The target is a bacterial YHS domain-containing protein.

Target sequence: MSKTTLTDGSPVTPDHREINPATGQQKGYVVLSAEERAKGFVRPVRRTYVHSKCGVATTMGQAIAETYARQPDFYSGTFCVGCRPHFPVGEDGEFVWDDGSKVGT

Starting antibody Fv, numbered sequentially along each chain: VH: EVQLVQSGAEVKKPGESLKISCKGSGYDFTDYDIGWVRQMPGKGLEWMGIIYFEEGYIRYSPSFQGQVTISADKSISTAYLQWSSLKASDTAMYYCARKNTRSRSYYSLAYWGQGTLVTVSS VL: QSVLTQPPSVSGAPGQRVTISCTGSSSNGFERWYTHWYQQLPGTAPKLLIYGNRRRLSGVPDRFSGSKSGTSASLAITGLQSEDEADYYCQSYVYFTDTVVFGGGTKLTVL

Modelled complex:
Amino acid sequence: MSKTTLTDGSPVTPDHREINPATGQQKGYVVLSAEERAKGFVRPVRRTYVHSKCGVATTMGQAIAETYARQPDFYSGTFCVGCRPHFPVGEDGEFVWDDGSKVGT
Amino acid sequence: EVQLVQSGAEVKKPGESLKISCKGSGYDFTDYDIGWVRQMPGKGLEWMGIIYFEEGYIRYSPSFQGQVTISADKSISTAYLQWSSLKASDTAMYYCARKNTRSRSYYSLAYWGQGTLVTVSS
Amino acid sequence: QSVLTQPPSVSGAPGQRVTISCTGSSSNGFERWYTHWYQQLPGTAPKLLIYGNRRRLSGVPDRFSGSKSGTSASLAITGLQSEDEADYYCQSYVYFTDTVVFGGGTKLTVL
Repeated sequence: MSKTTLTDGSPVTPDHREINPATGQQKGYVVLSAEERAKGFVRPVRRTYVHSKCGVATTMGQAIAETYARQPDFYSGTFCVGCRPHFPVGEDGEFVWDDGSKVGT
Repeated sequence: EVQLVQSGAEVKKPGESLKISCKGSGYDFTDYDIGWVRQMPGKGLEWMGIIYFEEGYIRYSPSFQGQVTISADKSISTAYLQWSSLKASDTAMYYCARKNTRSRSYYSLAYWGQGTLVTVSS
Repeated sequence: QSVLTQPPSVSGAPGQRVTISCTGSSSNGFERWYTHWYQQLPGTAPKLLIYGNRRRLSGVPDRFSGSKSGTSASLAITGLQSEDEADYYCQSYVYFTDTVVFGGGTKLTVL
């Protein structure tokens, strides 16, 4: 049993990063499975992050927020609703939570 | 100690099949994804693709999609690269490599196999 | 052909400083994603030196450093030694295809 699914619980497909041209978002987002997320969190579950360089806030779905809370280093990047492309997360990333800490740490 | 040990050098003829291997040891094999890199004689490094163990799928470079098959047998901690029909242009050194960290923020390859030289000639 | 452009060769005398450039395309998001650097000594597998633009892998001497600004990344080697004679590759990531690209490589000659 895989530790990951798409946000709707279905199996991950290789094309999940294909862009929906209407929104600039991916076709699908990989998350830790509900079973894996149920094992507990090492960070608060947070739904909103800010792109430091443009100042725009983006709100994510619950499954993605829980994935960050369970495994903070899971993602390589995330979406900025203002800028529309994806940017890196992590220690050197471009996104912060409301307390100023880096998304993905 | 993390080690990736590759199968030995191969001398093949065009049209033959081939499967080379990369065995990982010194770590939990499925915790870190394995990528493959080609280096043609006297040329640079070319990323071929990666197998994502947790997601259960394979990403290929567009240049190699349909040209090779990446696979693994998790029970023996071994990744594979295989051709159904070799060409002379497949003559190259092939490396397997493992990521430095589990972090998806960095796609850096810290642990490399010794390489498998594949020579394809008539 | 490589998406990342490196000079084919650079040279320097022992003790000197050399830099190796790596130029990427904004259309692939090069300036947004990390660049990593590898050393390949003759007859050996590549060795990771720098990851995440500037982070030195454990055991790599601090005379190796990386930086990145805009569409250009750079590997600097100070206090050049004859053992540094090797090929050097930059590597970046293309998010939308989830693929890795290497630069064409730079041969460093120590005079």

All structures and binding effects here come from computation, not measurement.

The baseline, meaning the best design so far, begins as the starting Fv. VH Y106 hydrogen-bonds to target D92, while VH S103 and VL R54 graze target D73 and D92, respectively. Does a mutant with VH S103Q, VH Y106A and VL R54F bind worse?

Prediction: Yes, far worse, with no reliable pose. Removing both an aromatic ring and a positive charge near target D92 may be responsible.

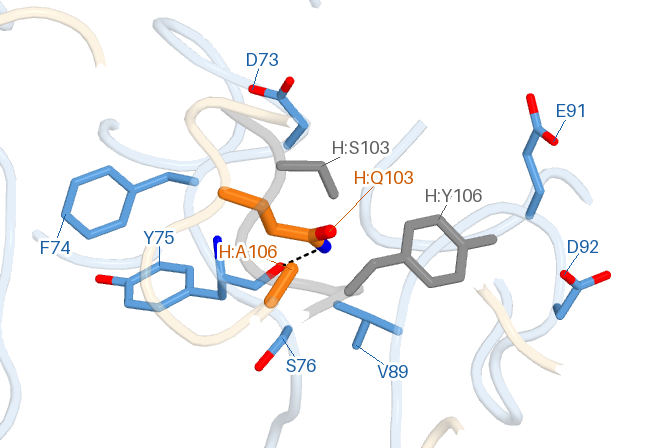
VH S103Q and Y106A near target D73 and D92, with old side chains gray, new ones orange and target residues blue. Throughout, dashed lines are the polar contacts of just the one model drawn; only those that persist from model to model count as bonds in the text.

VH R104 lies against target F74, Y75 and S76 and shares a backbone hydrogen bond with D73. VL Y93 and Y95 hydrogen-bond to target R17, and the latter also meets target Q26 and H86. Could you say whether VH R104I with VL Y93N and Y95S is favourable?

Prediction: No, strongly unfavourable. The binding mode is unresolved, but shorter side chains probably leave both patches poorly covered.

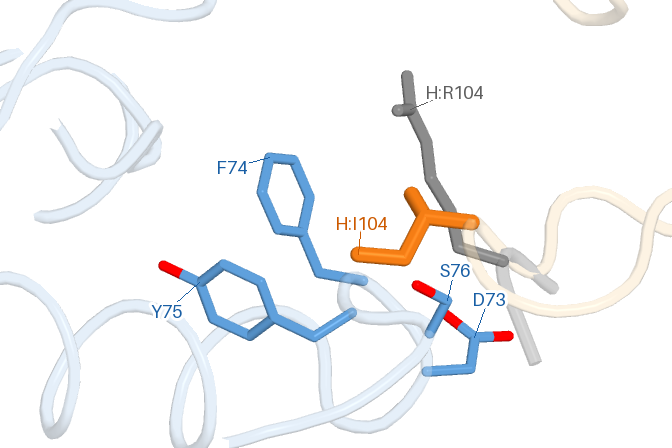
VH R104I, laid onto the baseline pose, beside target D73 to S76.

VL R32 rests on target P85 and F87 and bonds to the H86 backbone, while VL D98 forms a salt bridge with target R17. VL R32Q and D98Y: good idea or bad?

Prediction: Bad idea; modelled binding drops sharply, and no convincing complex emerges. Tyrosine cannot balance the charge on target R17, which may contribute.

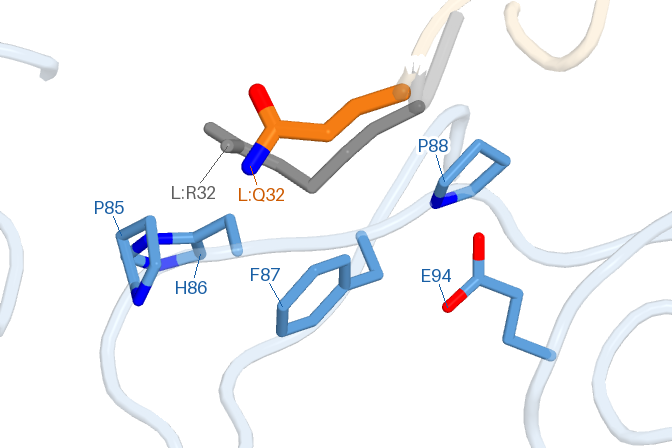
VL R32Q beside target P85, H86 and F87.

VH R104 covers target D73 to S76, and VL R54 brushes target D92. Do VH R104I and VL R54Y disrupt association?

Prediction: Yes, severely, leaving the pose uncertain. Branched isoleucine may fit this target loop poorly, and losing two arginines could reduce attraction to nearby acids.

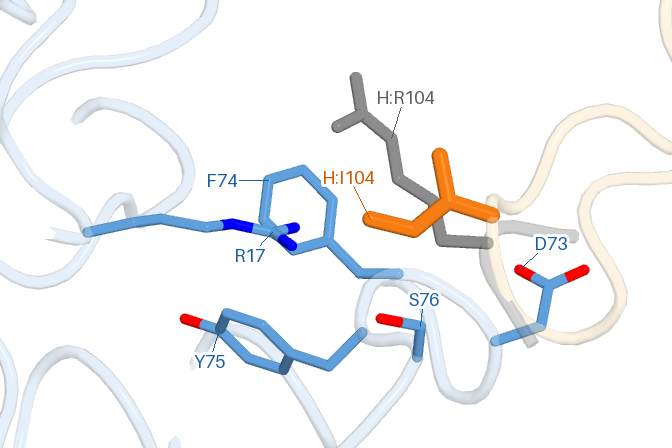
VH R104I with target R17 and D73 to S76.

VH Y52 has no lasting contact, VH E54 skims target S2 to T4, and VL Y95 engages target R17, Q26 and H86. Is binding worse after VH Y52V, VH E54D and VL Y95D?

Prediction: Yes, it is worse. VH V52 stays out of contact and VH D54 only skims the target's N-terminus, while VL D95 holds none of the tyrosine's partners, the likeliest cause. VH Y57 also loses its bond to target H16.

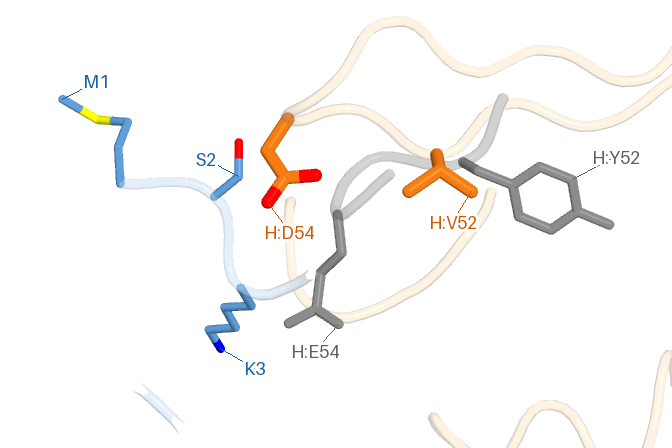
VH E54D and Y52V with target M1 to K3, the old binder laid onto the new pose.

VH S103 grazes target D73, VH S105 bonds to the target V89 backbone, and VL R32 contacts target P85 to F87. Would VH S103G, VH S105G and VL R32K be favourable?

Prediction: Neutral, so the baseline stays. VH G105 makes a backbone bond with target F74, VL K32 meets target F87 and P88, and VH D28 and D31 pair with target K3. These gains seem to offset contacts that VH Y57 and R59 lose at target V12, P14 and H16.

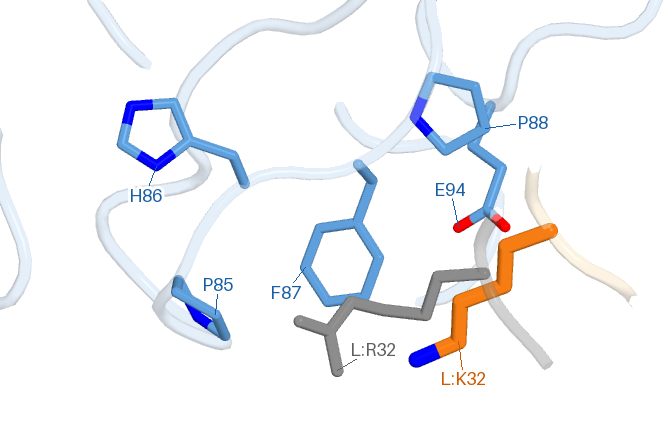
VL R32K beside target P85 to P88.

VH S103 lightly touches target D73, while VL Y95 sits against target R17 and H86 and bonds to Q26. VH S103K with VL Y95W: good idea or bad?

Prediction: Bad idea; computed binding drops. No pose is dependable, but tryptophan's bulk and lack of a hydroxyl may suit this polar site poorly.

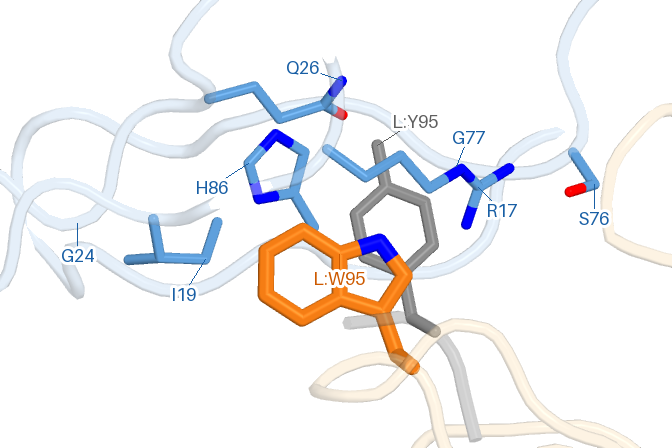
VL Y95W among target R17, Q26 and H86.

VH R104 lies along target D73 to S76, and VL R32 along target P85 to F87. Do the replacements VH R104N and VL R32Y disrupt association?

Prediction: Yes, association is disrupted, and the new contacts are uncertain. Asparagine may be too short to reproduce the packing of VH R104, although neither replacement is tested alone.

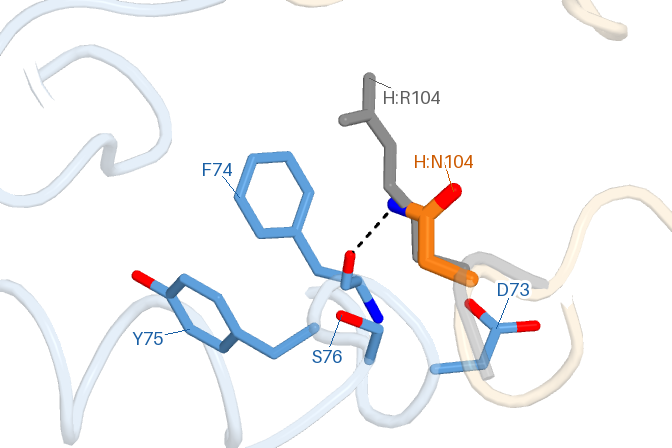
VH R104N beside target D73 to S76.

VL Y93 and Y95 both hydrogen-bond to target R17. Does a mutant with VL Y93W and Y95D bind worse than the baseline?

Prediction: Yes, far worse, without a settled pose. An acid near target R17 sounds attractive, but apparently cannot make up for the shape and hydroxyls of the two tyrosines.

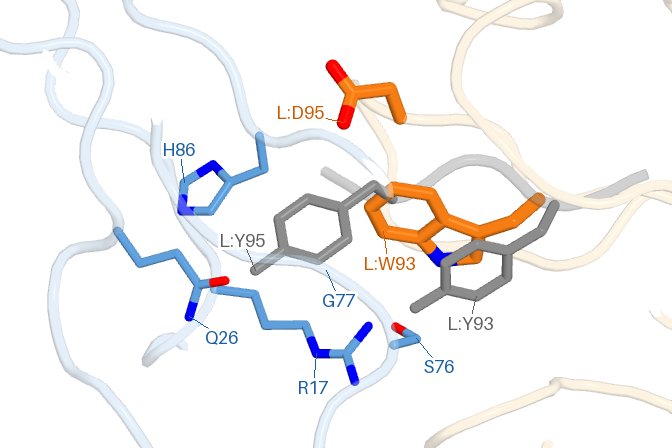
VL Y93W and Y95D near target R17, Q26 and H86.

VH Y57 covers target V12, P14 and H16, VH S105 bonds to target V89, and VL G52 grazes target D92. Could you say whether VH Y57L, VH S105N and VL G52H are favourable?

Prediction: No, very unfavourable. The mutant cannot be placed reliably. One possible cost is that leucine cannot make tyrosine's hydrogen bond to target H16.

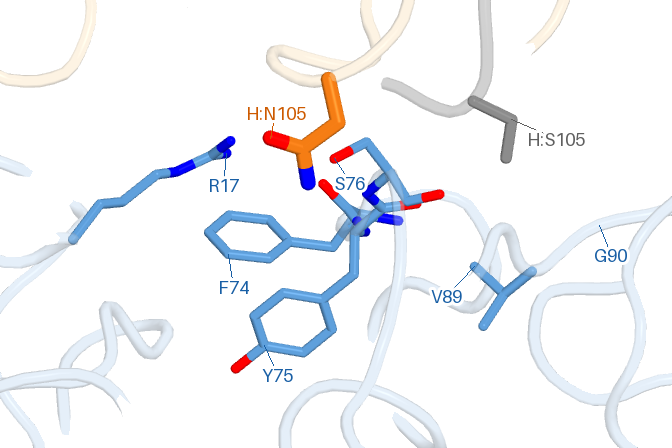
VH S105N, laid onto the baseline pose, near target Y75, S76 and V89.

VH S105 bonds to the target V89 backbone, and VL R54 just reaches target D92. VH S105W with VL R54K: good idea or bad?

Prediction: Bad idea; expected binding falls steeply, with no clear pose. Since lysine preserves the charge, crowding by the rigid tryptophan is the more plausible cause.

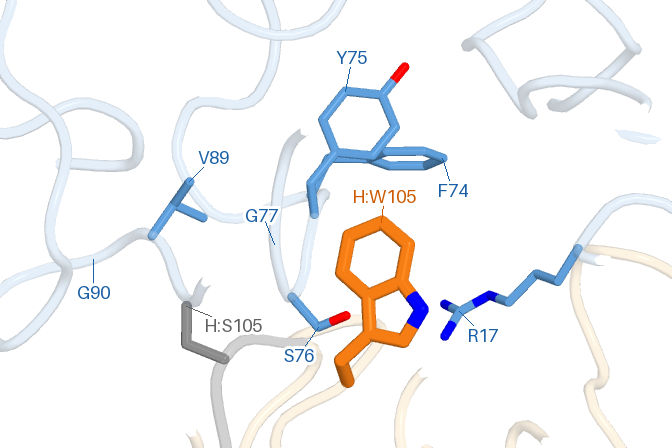
VH S105W, laid onto the baseline pose, near target F74 to G77 and V89.

VH R102 brushes target Q71, and VL R32 contacts target P85 to F87. Do VH R102K and VL R32A disrupt association?

Prediction: Yes, greatly. Alanine offers little surface for packing, but without a trustworthy pose the contacts do not explain so large a loss.

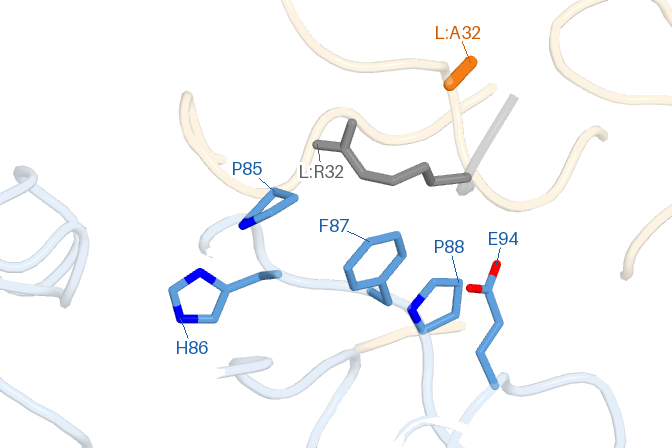
VL R32A, laid onto the baseline pose, beside target P85 to P88.

VH R102 hardly touches target Q71, and VH S105 bonds to target V89. Is binding worse after VH R102F and S105Q?

Prediction: No, it is far better, and this mutant becomes the baseline. VH F102 still only grazes target Q71, but VH Q105 lies against target D73 and Y75 and bonds to the target backbone at D73, Y75 and G104. Glutamine's reach and polar tip probably help, though its effect is not isolated. VH D31 and E54 also engage target K3, while VH Y106 releases target D92 and VH R104 loses some packing.

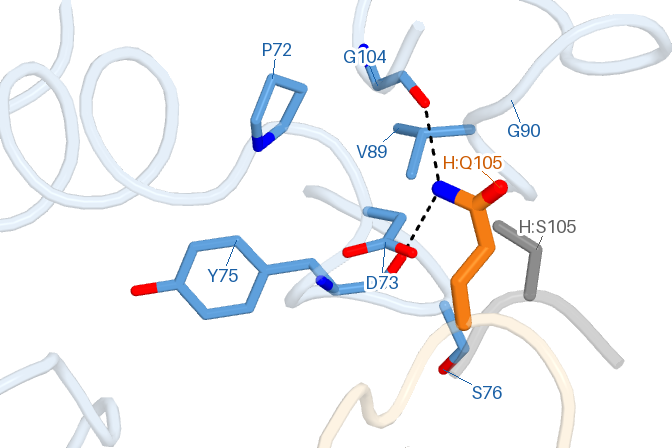
VH S105Q among target D73, Y75, V89 and G104.

VH Y57 covers target V12, P14 and H16, and VL Y95 engages target R17, Q26 and H86. Would VH Y57H with VL Y95W be favourable?

Prediction: No, unfavourable. VH H57 keeps only target P14, and VL W95 rests on target I19 and H86 without the bonds to R17 and Q26. An aromatic ring alone seems not to reproduce tyrosine's fit.

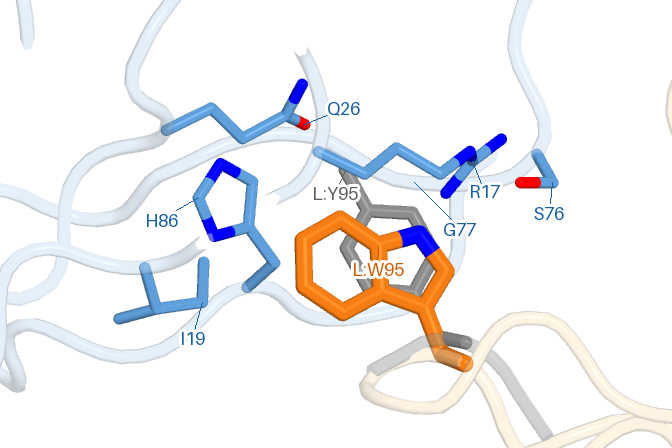
VL Y95W among target R17, I19, Q26 and H86.

VH F102 grazes target Q71, while VH Q105 bonds to target D73, Y75 and G104. VH F102N and Q105N: good idea or bad?

Prediction: Bad idea; modelled binding drops sharply. VH N102 remains peripheral, and VH N105 turns to target R17 and S76. One methylene shorter than glutamine, it probably cannot span the same backbone groups.

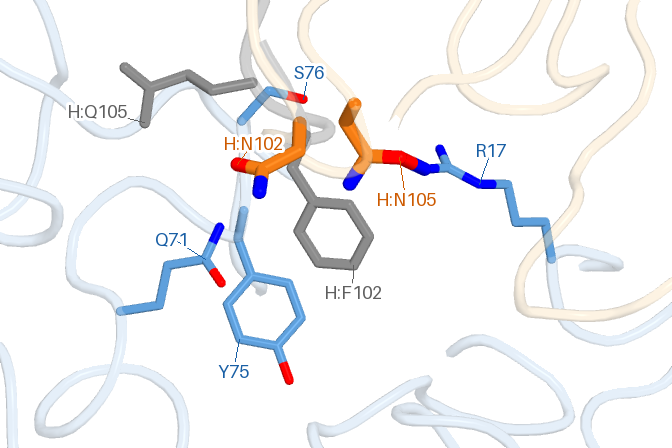
VH Q105N and F102N with target R17, Q71, Y75 and S76, the old binder laid onto the new pose.

VH E54 bonds to target S2 and K3, and VL F96 skims target P85 and H86. Do VH E54D and VL F96N disrupt association?

Prediction: No, association is promoted, and both replacements join the baseline. VH D54 nestles against target S2, K3 and T4, hydrogen-bonding to each, while VL N96 brushes target R17. The shorter acid seems to fit the N-terminus more closely here. It made no such bonds in the earlier mutant with VH Y52V and VL Y95D, so context probably matters.

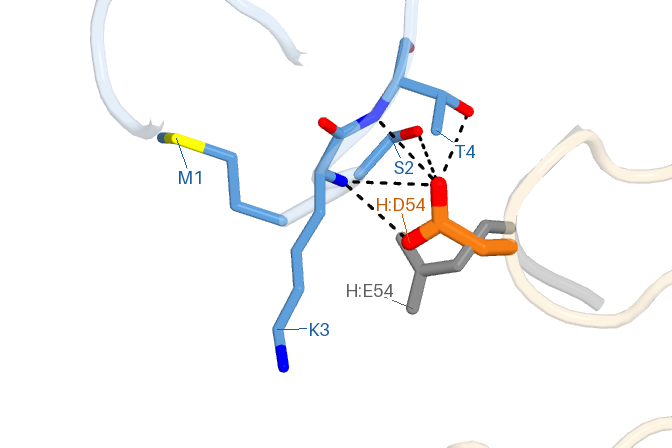
VH E54D beside target M1 to T4.

VH Q105 touches target D73 and S76 and bonds to Y75 and G104. VL R32 rests on target F87, and VL T35 has no stable contact. Is binding worse after VH Q105N, VL R32Y and VL T35Q?

Prediction: Yes, far worse, with no credible pose. Every mutant with VH N105 fares badly, which suggests insufficient reach, although other replacements always accompany it.

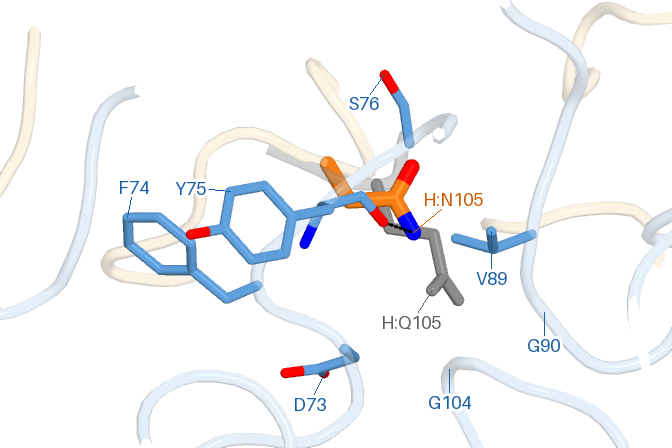
VH Q105N near target D73, Y75, S76 and G104.

VL R32 leans on target F87, while VH I34 and VL V100 make no persistent target contact. Could you say whether VH I34L, VL R32Y and VL V100L are favourable?

Prediction: Yes, favourable, and all three are kept. None of the new residues steadily touches the target, so direct contacts do not explain the gain. The loops may settle differently: VH Y57 bonds to target H16, VH F102 meets target K3 and VL W33 meets target S76, although VL Y34 and R55 lose contacts.

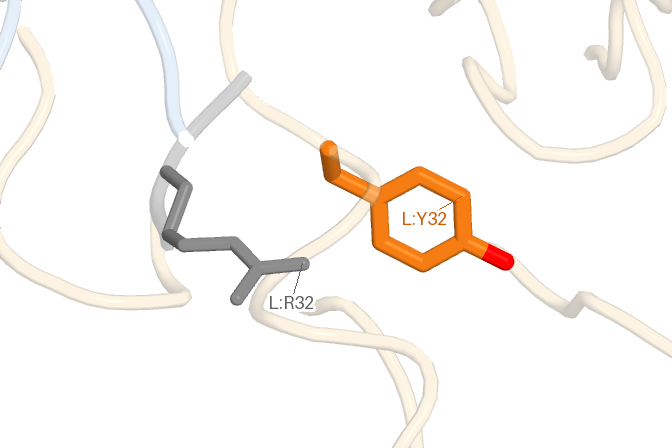
VL R32Y, the old binder laid onto the new pose, with no target residue close enough to draw.

This mutant is the best overall, predicted to bind far better than the start. It carries VH I34L, E54D, R102F and S105Q, and VL R32Y, F96N and V100L.

Final sequence: VH: EVQLVQSGAEVKKPGESLKISCKGSGYDFTDYDLGWVRQMPGKGLEWMGIIYFDEGYIRYSPSFQGQVTISADKSISTAYLQWSSLKASDTAMYYCARKNTFSRQYYSLAYWGQGTLVTVSS VL: QSVLTQPPSVSGAPGQRVTISCTGSSSNGFEYWYTHWYQQLPGTAPKLLIYGNRRRLSGVPDRFSGSKSGTSASLAITGLQSEDEADYYCQSYVYNTDTLVFGGGTKLTVL

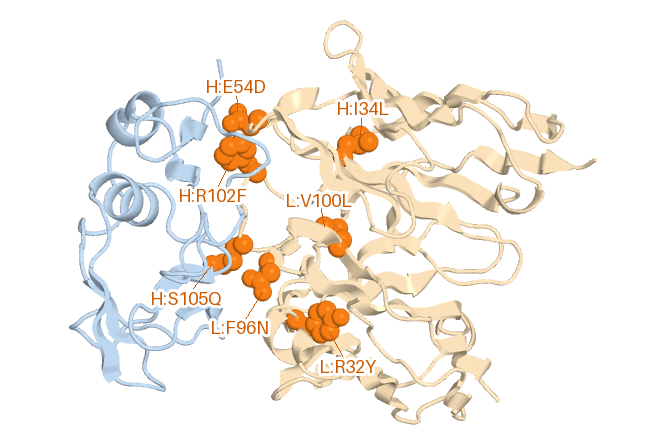
The whole final complex, with the target pale blue, the binder pale orange and side chains that differ from the start as orange spheres.

The predictions favour a long, flexible amide at VH 105 to reach the target backbone at Y75 and G104, with VH R104 kept against target F74. They favour tyrosine at VH 57 for target V12, P14 and H16, tyrosines at VL 93 and 95 around target R17, and a broad ring at VL W33, never varied, over target S76, G77 and H86 to P88. Charges are best kept complementary: VH D31 and a short acid at VH 54 by target K3, VL D98 by target R17, and VL R54 and R55 by the acidic target pair E91 and D92. VL 32 need not remain arginine.

They disfavour asparagine or tryptophan at VH 105, shorter side chains at VH 104, replacing those tyrosines, and removing the acid at VL 98. Because every mutant combines replacements, each of these preferences remains an inference.